The target is a bacterial membrane protein containing a CBS domain, and the sequence shown may be just one domain of it. The binding site is made mostly of loops, with small contributions from strands and a helix.

Target sequence: MIANNQCGIFSSSSVELTKDDILSAMKSISGYIDITPSDFQEIYKIAFRHAIERLSRLVKAEDIMTRDVVSVAQDTLLSETAAIMEAANVSGVPVVDGDNFIMGIISEKDFLEKMGGKKNGSFMGVIAECLSNRGCVAMPIREKSAKDVMTFPVITAQRSNTISELSKMLAEHQINRIPVVDGKGRLVGIVSRGDIVESYCAKVF

Starting binder, a helical miniprotein of 74 residues: PSKEEIVEMLMEEVRELIREIRREAGGKPDEFLNFAEQYIDEYDGSQDIDAVIKNLRNNIYLLKARLEYIRRNR

A model of the two together, with the target as the first chain:
Amino acid sequence: MIANNQCGIFSSSSVELTKDDILSAMKSISGYIDITPSDFQEIYKIAFRHAIERLSRLVKAEDIMTRDVVSVAQDTLLSETAAIMEAANVSGVPVVDGDNFIMGIISEKDFLEKMGGKKNGSFMGVIAECLSNRGCVAMPIREKSAKDVMTFPVITAQRSNTISELSKMLAEHQINRIPVVDGKGRLVGIVSRGDIVESYCAKVF
Amino acid sequence: PSKEEIVEMLMEEVRELIREIRREAGGKPDEFLNFAEQYIDEYDGSQDIDAVIKNLRNNIYLLKARLEYIRRNR
């Protein structure tokens, strides 16, 4: 409902400027304003777009990323990986090797695809299949590890990527989070779509 | 150059980086190299070529980072 380029995208409604809002703002300015409410609104839209464009170029991954990243090792069993994701309340975890070098990423979708065999599967889709087929299909992956299920190649960002670049990467790859790596390929953070939205809200206002 | 030519150039760069990393590491096993090599071996032209180009560029970045790490820690 709410556009990703504005605050409040999670709201059940968007805040829309009314004519009364514009008139109240104009009355709050000391001195006379020799423009129409319609022109005032247009100036506001232009100024707001300028602010958004400026922030999209100045704010970087390192400014908004989560630094205490929950991750798993490539040999971590899937059962343990799922437990870690549940305990940390995350829907995706980076997979790293012994030197913290990025290997891949595991999402809830990756689990569902390996359990149900459907691309872009859902939890309820897996439930429906289990009920229809007289059994759960999770048994074949019980002994598998993170590296067997993870998405590879992993799409990564660098500390210096702007939030404009991050937003584009998330949209183009249809992902909700992106690991941030340093110049040695080591995991240093993670950025979610929500982090980007919050950065616009915190910085514009 | 065409997108197919770009893919071939990037795949060759990936191969060169993998060979160099294996040489510098003295033959130590490295699962990342195996996954990167498998990715290019599985390419048959049926994939989204723009996605392949982006994935290969990302792999090259990570391979270069890995090579630099190995050289500094020898």

The binder's second and third helices face target stretches that include Asp97 to Met103, Met150 to Gln158 and Val181 to Gly185. All structures and binding effects described here are computed, and none is measured. Each design is compared with its parent, the best design up to that point.

## Design 1: Asn58Ser

Q: What does Asn58Ser, in the binder's third helix, do to the starting complex?

A: The modelled interface deteriorates, and the parent is kept. Asn58 hydrogen-bonds to the target's Thr156 and to the backbone of Val154. Serine is shorter and may not bridge both, although this variant's position on the target is too uncertain to tell.

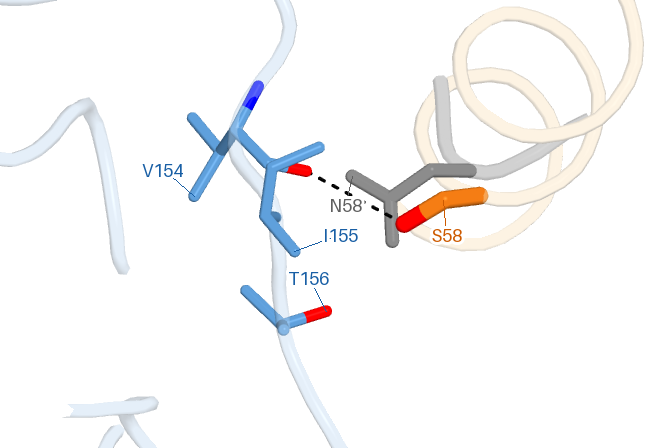
Asn58Ser, with the old side chain in gray, the new one in orange and target residues Val154, Ile155 and Thr156 in blue. In every panel, a dashed line is a polar contact in that particular model; the text follows the consensus of the predictions, so the two can differ.

## Design 2: Arg72Gln

Q: How does the binder fare with Arg72Gln, near the end of the third helix?

A: The substitution is predicted to stabilize the complex and is carried forward. Arg72 puts a positive charge near the target's Lys184, which is also positive. Neutral glutamine hydrogen-bonds to that lysine, probably turning a repulsion into an attraction.

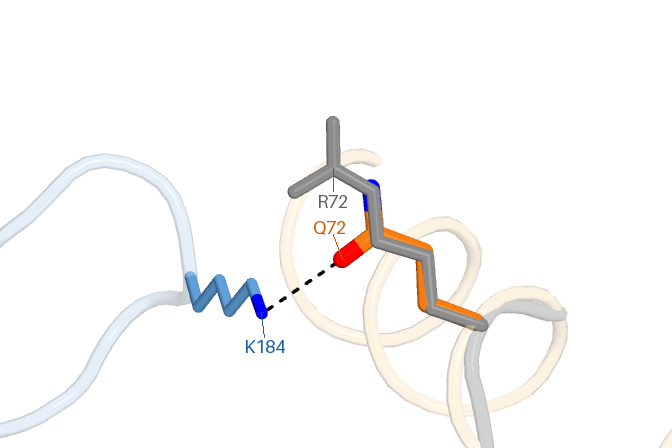
Arg72Gln beside the target's Lys184.

## Design 3: Tyr39Phe and Asn59Val

Q: What follows from pairing Tyr39Phe in the second helix with Asn59Val in the third?

A: Predicted stability is about the same, and neither substitution is kept. Phe39 retains tyrosine's contact with the target's Pro153 and adds Phe152, while Val59 rests against Pro153 as asparagine does. Binder Tyr69 trades its contact with target Asp99 for a hydrogen bond to Arg186. Making both positions less polar brings no apparent net benefit.

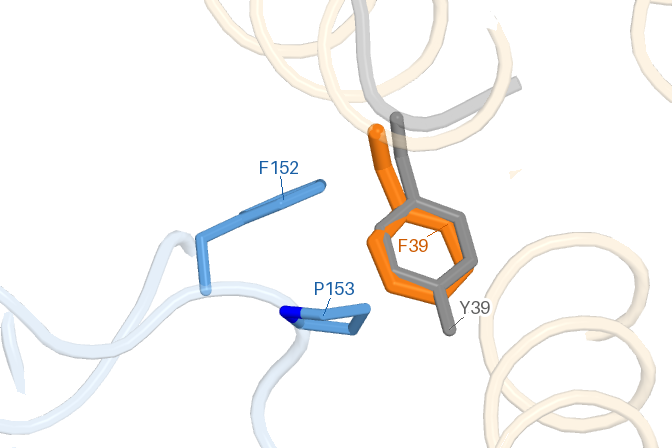
Tyr39Phe with target residues Phe152 and Pro153.

## Design 4: Phe35Met and Asn58Ser

Q: What happens when Phe35Met in the second helix accompanies Asn58Ser in the third?

A: The modelled interface improves, and both substitutions enter the parent. Flexible Met35 keeps the target's Met150 and Phe152 but gives up the ring's contacts with Met103 and Lys147. Ser58 keeps the hydrogen bond to the target's Val154 backbone and loses the one to Thr156.

Nearby, binder Glu31 leaves its salt bridge with target Lys147 to lie against Met103, and binder Asn59 gains target Phe152. Since Asn58Ser alone is unfavorable, its effect may depend on its surroundings. Phe35Met is never tested alone, so the gain belongs to the pair.

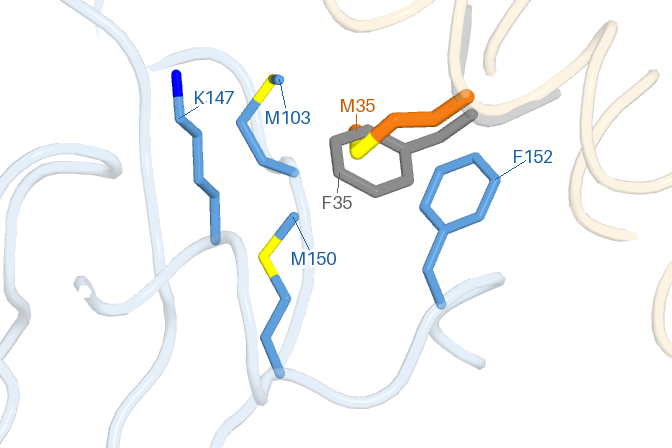
Phe35Met among target residues Met103, Lys147, Met150 and Phe152.

## Design 5: Asn59Trp

Q: How does the complex respond to Asn59Trp in the binder's third helix?

A: It is predicted to lose stability, so Asn59 stays. Tryptophan touches the same target residues, Phe152 and Pro153, and binder Ser58 gains Pro153. However, binder Glu31 loses target Met103, and binder Phe32 loses target Phe152. The bulky ring may disturb the second helix's fit.

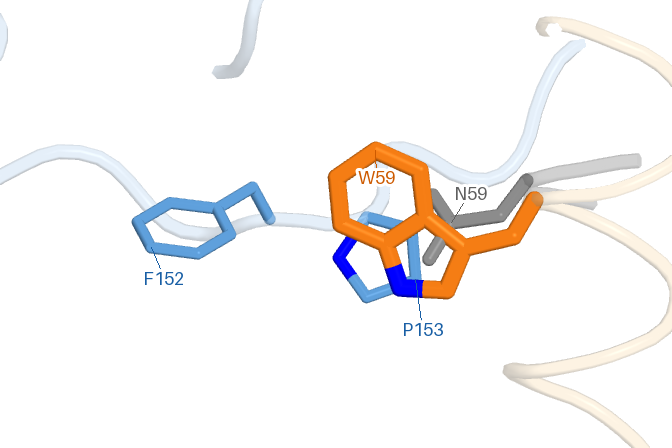
Asn59Trp next to the target's Phe152 and Pro153.

## Design 6: Asn55Ser

Q: What is the effect of Asn55Ser, one turn earlier in that helix?

A: The modelled interface deteriorates, and the substitution is dropped. Both asparagine and serine lie against the target's Pro153, so the contacts do not explain the difference.

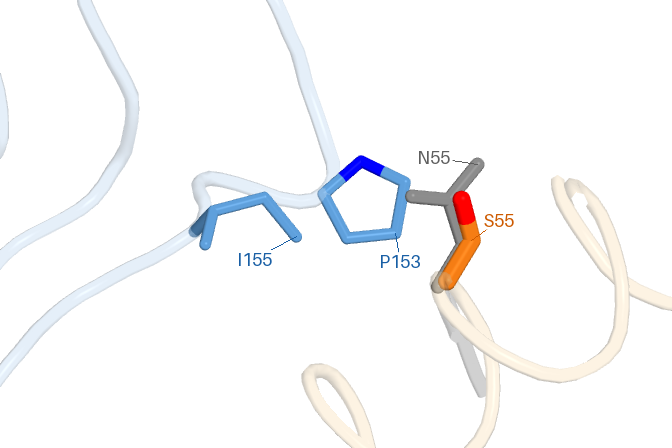
Asn55Ser with target residues Pro153 and Ile155.

## Design 7: Leu62Thr

Q: What comes of Leu62Thr, midway along the third helix?

A: It is predicted to destabilize the complex greatly, and Leu62 is retained. Leucine presses against the target's Ile102, whereas threonine finds no consistent partner. Binder Phe32 also loses target Phe101, although binder Tyr69 picks up Phe101 and Arg186. Shorter and more polar, threonine probably leaves this hydrophobic spot poorly covered.

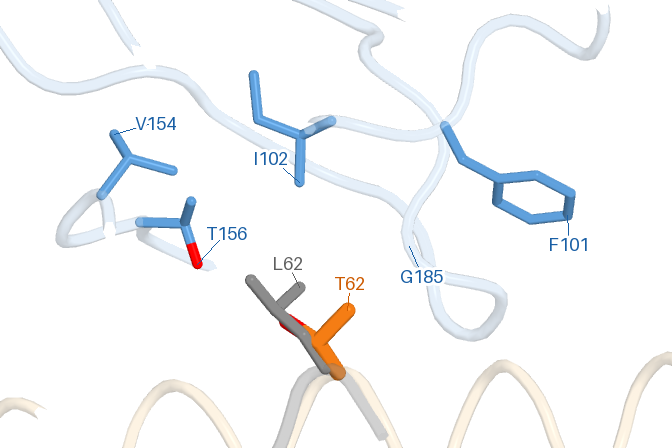
Leu62Thr with the target's Phe101, Ile102, Val154, Thr156 and Gly185.

## Design 8: Met35Val

Q: How does Met35Val, in the second helix, compare with the parent?

A: The modelled interface deteriorates sharply, so Met35 stays. Valine keeps methionine's target partners, Met150 and Phe152, and adds Thr151, but the surrounding contacts shift. Binder Glu31 moves from target Met103 to Lys147, and binder Phe32 exchanges Phe101 for Val154. Binder Tyr39 gains target Phe152, while binder Lys54 loses target His173. The short, branched side chain may force the helices to sit differently.

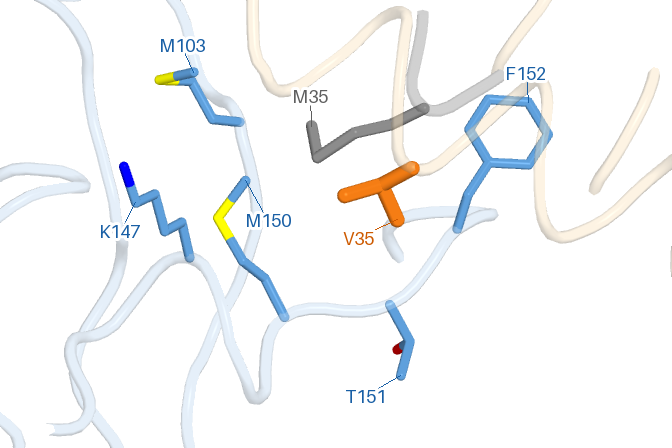
Met35Val among target residues Met103, Lys147, Met150, Thr151 and Phe152.

## Design 9: Met35Ala

Q: What does Met35Ala do at the same position?

A: A large destabilization is predicted, and the parent stands. The variant cannot be placed reliably on the target. Alanine's methyl group is presumably too small to cover the target's Met150 and Phe152 as methionine does.

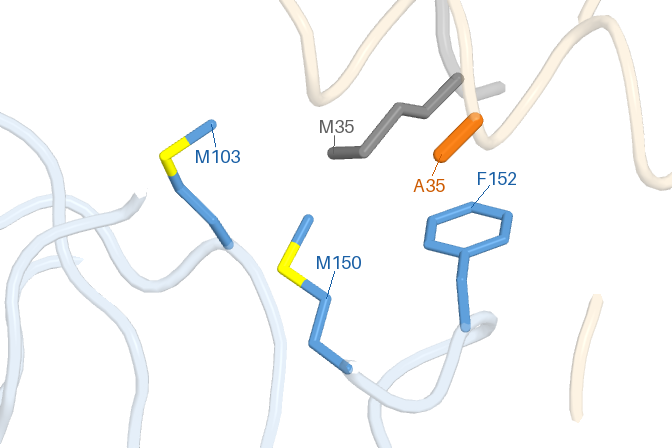
Met35Ala with the target's Met103, Met150 and Phe152.

## Design 10: Met35Trp and Tyr69Met

Q: What results from Met35Trp in the second helix together with Tyr69Met in the third?

A: The modelled interface deteriorates severely, and both are discarded. Trp35 adds the target's Met103 and Lys147 to Met150 and Phe152. Met69 keeps tyrosine's target partners, Asp99 and Lys184, and adds Phe101 and Arg186. Binder Glu31 leaves target Met103 and regains its salt bridge with Lys147.

Touching more residues evidently need not mean fitting better. The contacts do not explain the loss, and neither substitution can be blamed alone.

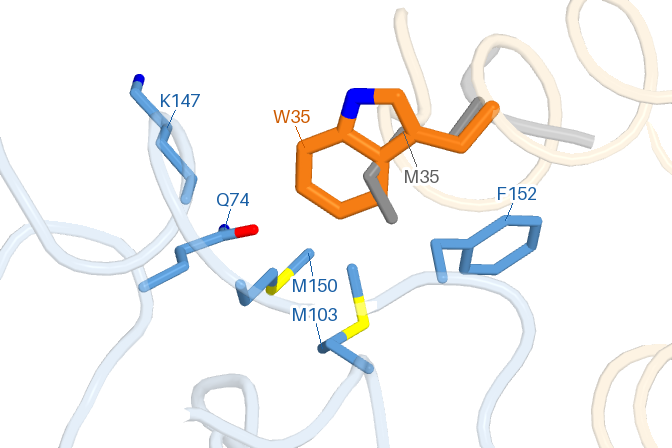
Met35Trp with target residues Gln74, Met103, Lys147, Met150 and Phe152.

## Design 11: Phe32Met

Q: How does the binder respond to Phe32Met, early in its second helix?

A: The substitution is predicted to destabilize the complex strongly and is not kept. Phe32 lies against the target's Phe101, Met103 and Phe152, linking separate stretches of the site. With methionine, no dependable binding arrangement emerges. A flexible chain may be unable to replace the ring's broad, flat surface.

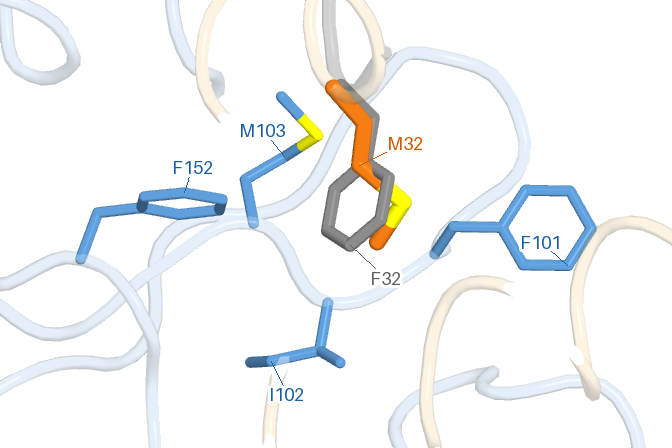
Phe32Met facing the target's Phe101, Ile102, Met103 and Phe152.

## Design 12: Phe32Ser

Q: What about Phe32Ser, which puts a small polar residue there?

A: The modelled interface deteriorates greatly, and Phe32 remains. The binder's placement is again uncertain, so no new contacts can be assigned. Serine probably offers too little size and nonpolar surface for the target's aromatic rings and methionine.

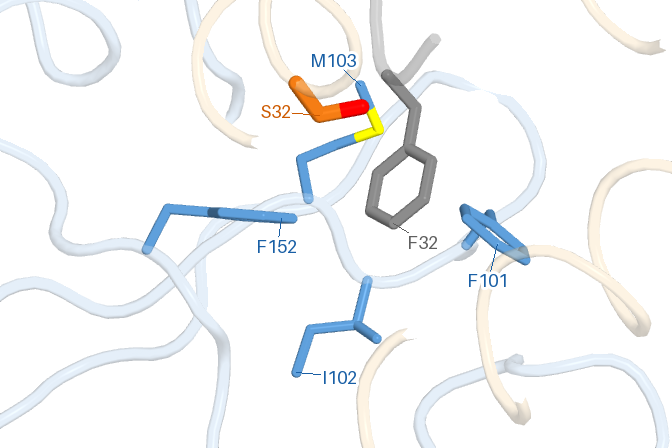
Phe32Ser with target residues Phe101, Ile102, Met103 and Phe152.

## Design 13: Phe32Leu

Q: And how does Phe32Leu, with its branched hydrophobic side chain, perform?

A: It too is predicted to destabilize the complex severely, leaving the parent unchanged. Leucine yields no trustworthy bound structure either. Together, the replacements suggest that hydrophobicity alone is insufficient, and that the target's Phe101 and Phe152 favor an aromatic partner.

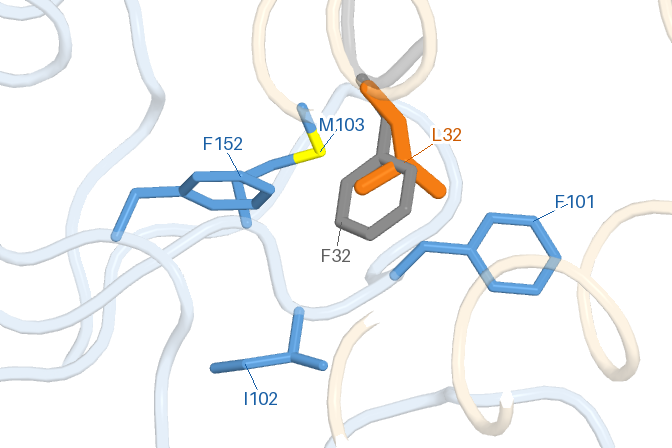
Phe32Leu beside the target's Phe101, Ile102, Met103 and Phe152.

## Design 14: Asn55Trp

Q: What happens with Asn55Trp in the third helix?

A: The modelled interface deteriorates sharply, so Asn55 stays. Tryptophan extends beyond the target's Pro153 to Val154 and Ile155, but binder Phe32 loses target Phe101 and binder Asn59 loses target Phe152. Its bulk may unseat other parts of the interface. With serine also unfavorable, this position seems to suit asparagine's intermediate size.

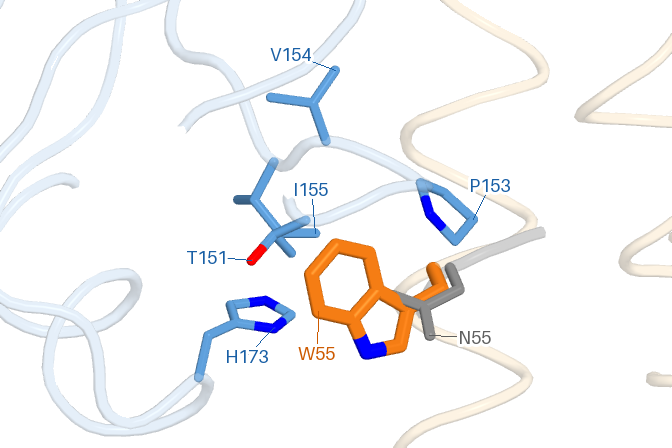
Asn55Trp among target residues Thr151, Pro153, Val154, Ile155 and His173.

## Design 15: Arg66Leu

Q: What is the outcome of Arg66Leu, farther along the third helix?

A: The complex is predicted to be far less stable, and Arg66 is retained. Arginine forms a salt bridge with the target's Asp97 while resting against Phe101. The variant's binding geometry is unresolved, but leucine cannot pair with a charge, which is a likely reason for the loss.

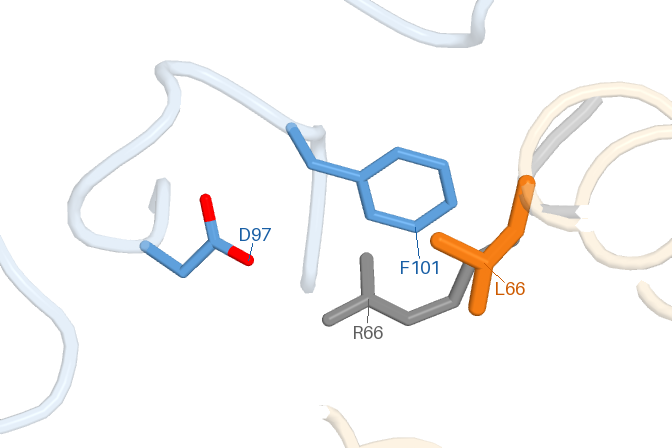
Arg66Leu laid onto the parent's pose, with target residues Asp97 and Phe101.

## Design 16: Lys54Ser

Q: How does Lys54Ser, early in the third helix, affect the complex?

A: The modelled interface improves, and the substitution is kept. Lys54 makes a salt bridge with the target's Glu172 and lies against His173, whereas serine only grazes Ile155 and His173. The contacts do not account for the gain. One possibility is that immobilizing lysine and stripping away its water costs more than the salt bridge returns.

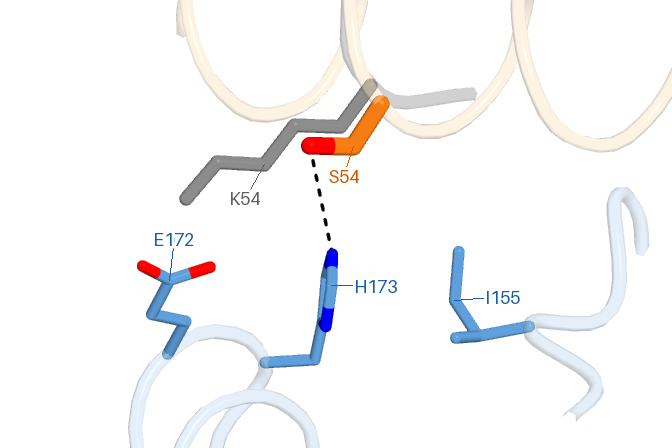
Lys54Ser near the target's Ile155, Glu172 and His173.

## The resulting binder

Design 16 is the best overall, carrying Phe35Met, Lys54Ser, Asn58Ser and Arg72Gln. Its modelled interface is greatly improved over the start and is predicted with confidence.

Final sequence: PSKEEIVEMLMEEVRELIREIRREAGGKPDEFLNMAEQYIDEYDGSQDIDAVISNLRSNIYLLKARLEYIRQNR

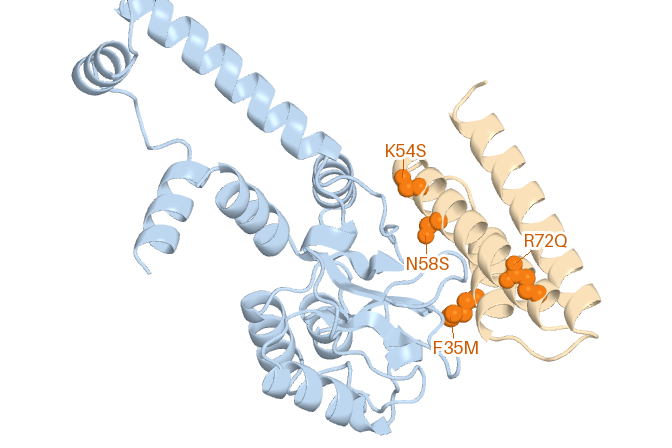
The whole final complex, with the target in pale blue, the binder in pale orange and the side chains that differ from the start as orange spheres.

## What this target wants

The predictions favor a closely fitted hydrophobic center. On the binder, that means the aromatic Phe32 against the target's Phe101, Met103 and Phe152, the nonpolar Leu62 against Ile102, and the long, unbranched Met35 against Met150 and Phe152.

Around this center they favor well-matched polar residues. Binder Arg66 pairs with target Asp97, and the medium-sized Asn55 and Asn59 sit against target Pro153. Binder Ser58 hydrogen-bonds to the target's Val154 backbone, though serine is favored only in company with Met35. Small serine is preferred to lysine at binder position 54. Neutral glutamine is preferred to arginine at 72, although its hydrogen bond is not among the final contacts.

The predictions argue against removing the ring at binder position 32, shortening the side chains at 35 or 62, placing tryptophan at 55 or 59, losing the arginine at 66, or bringing positive charge close to the target's Lys184. They favor preserving the fit around binder Phe32 over adding contacts elsewhere.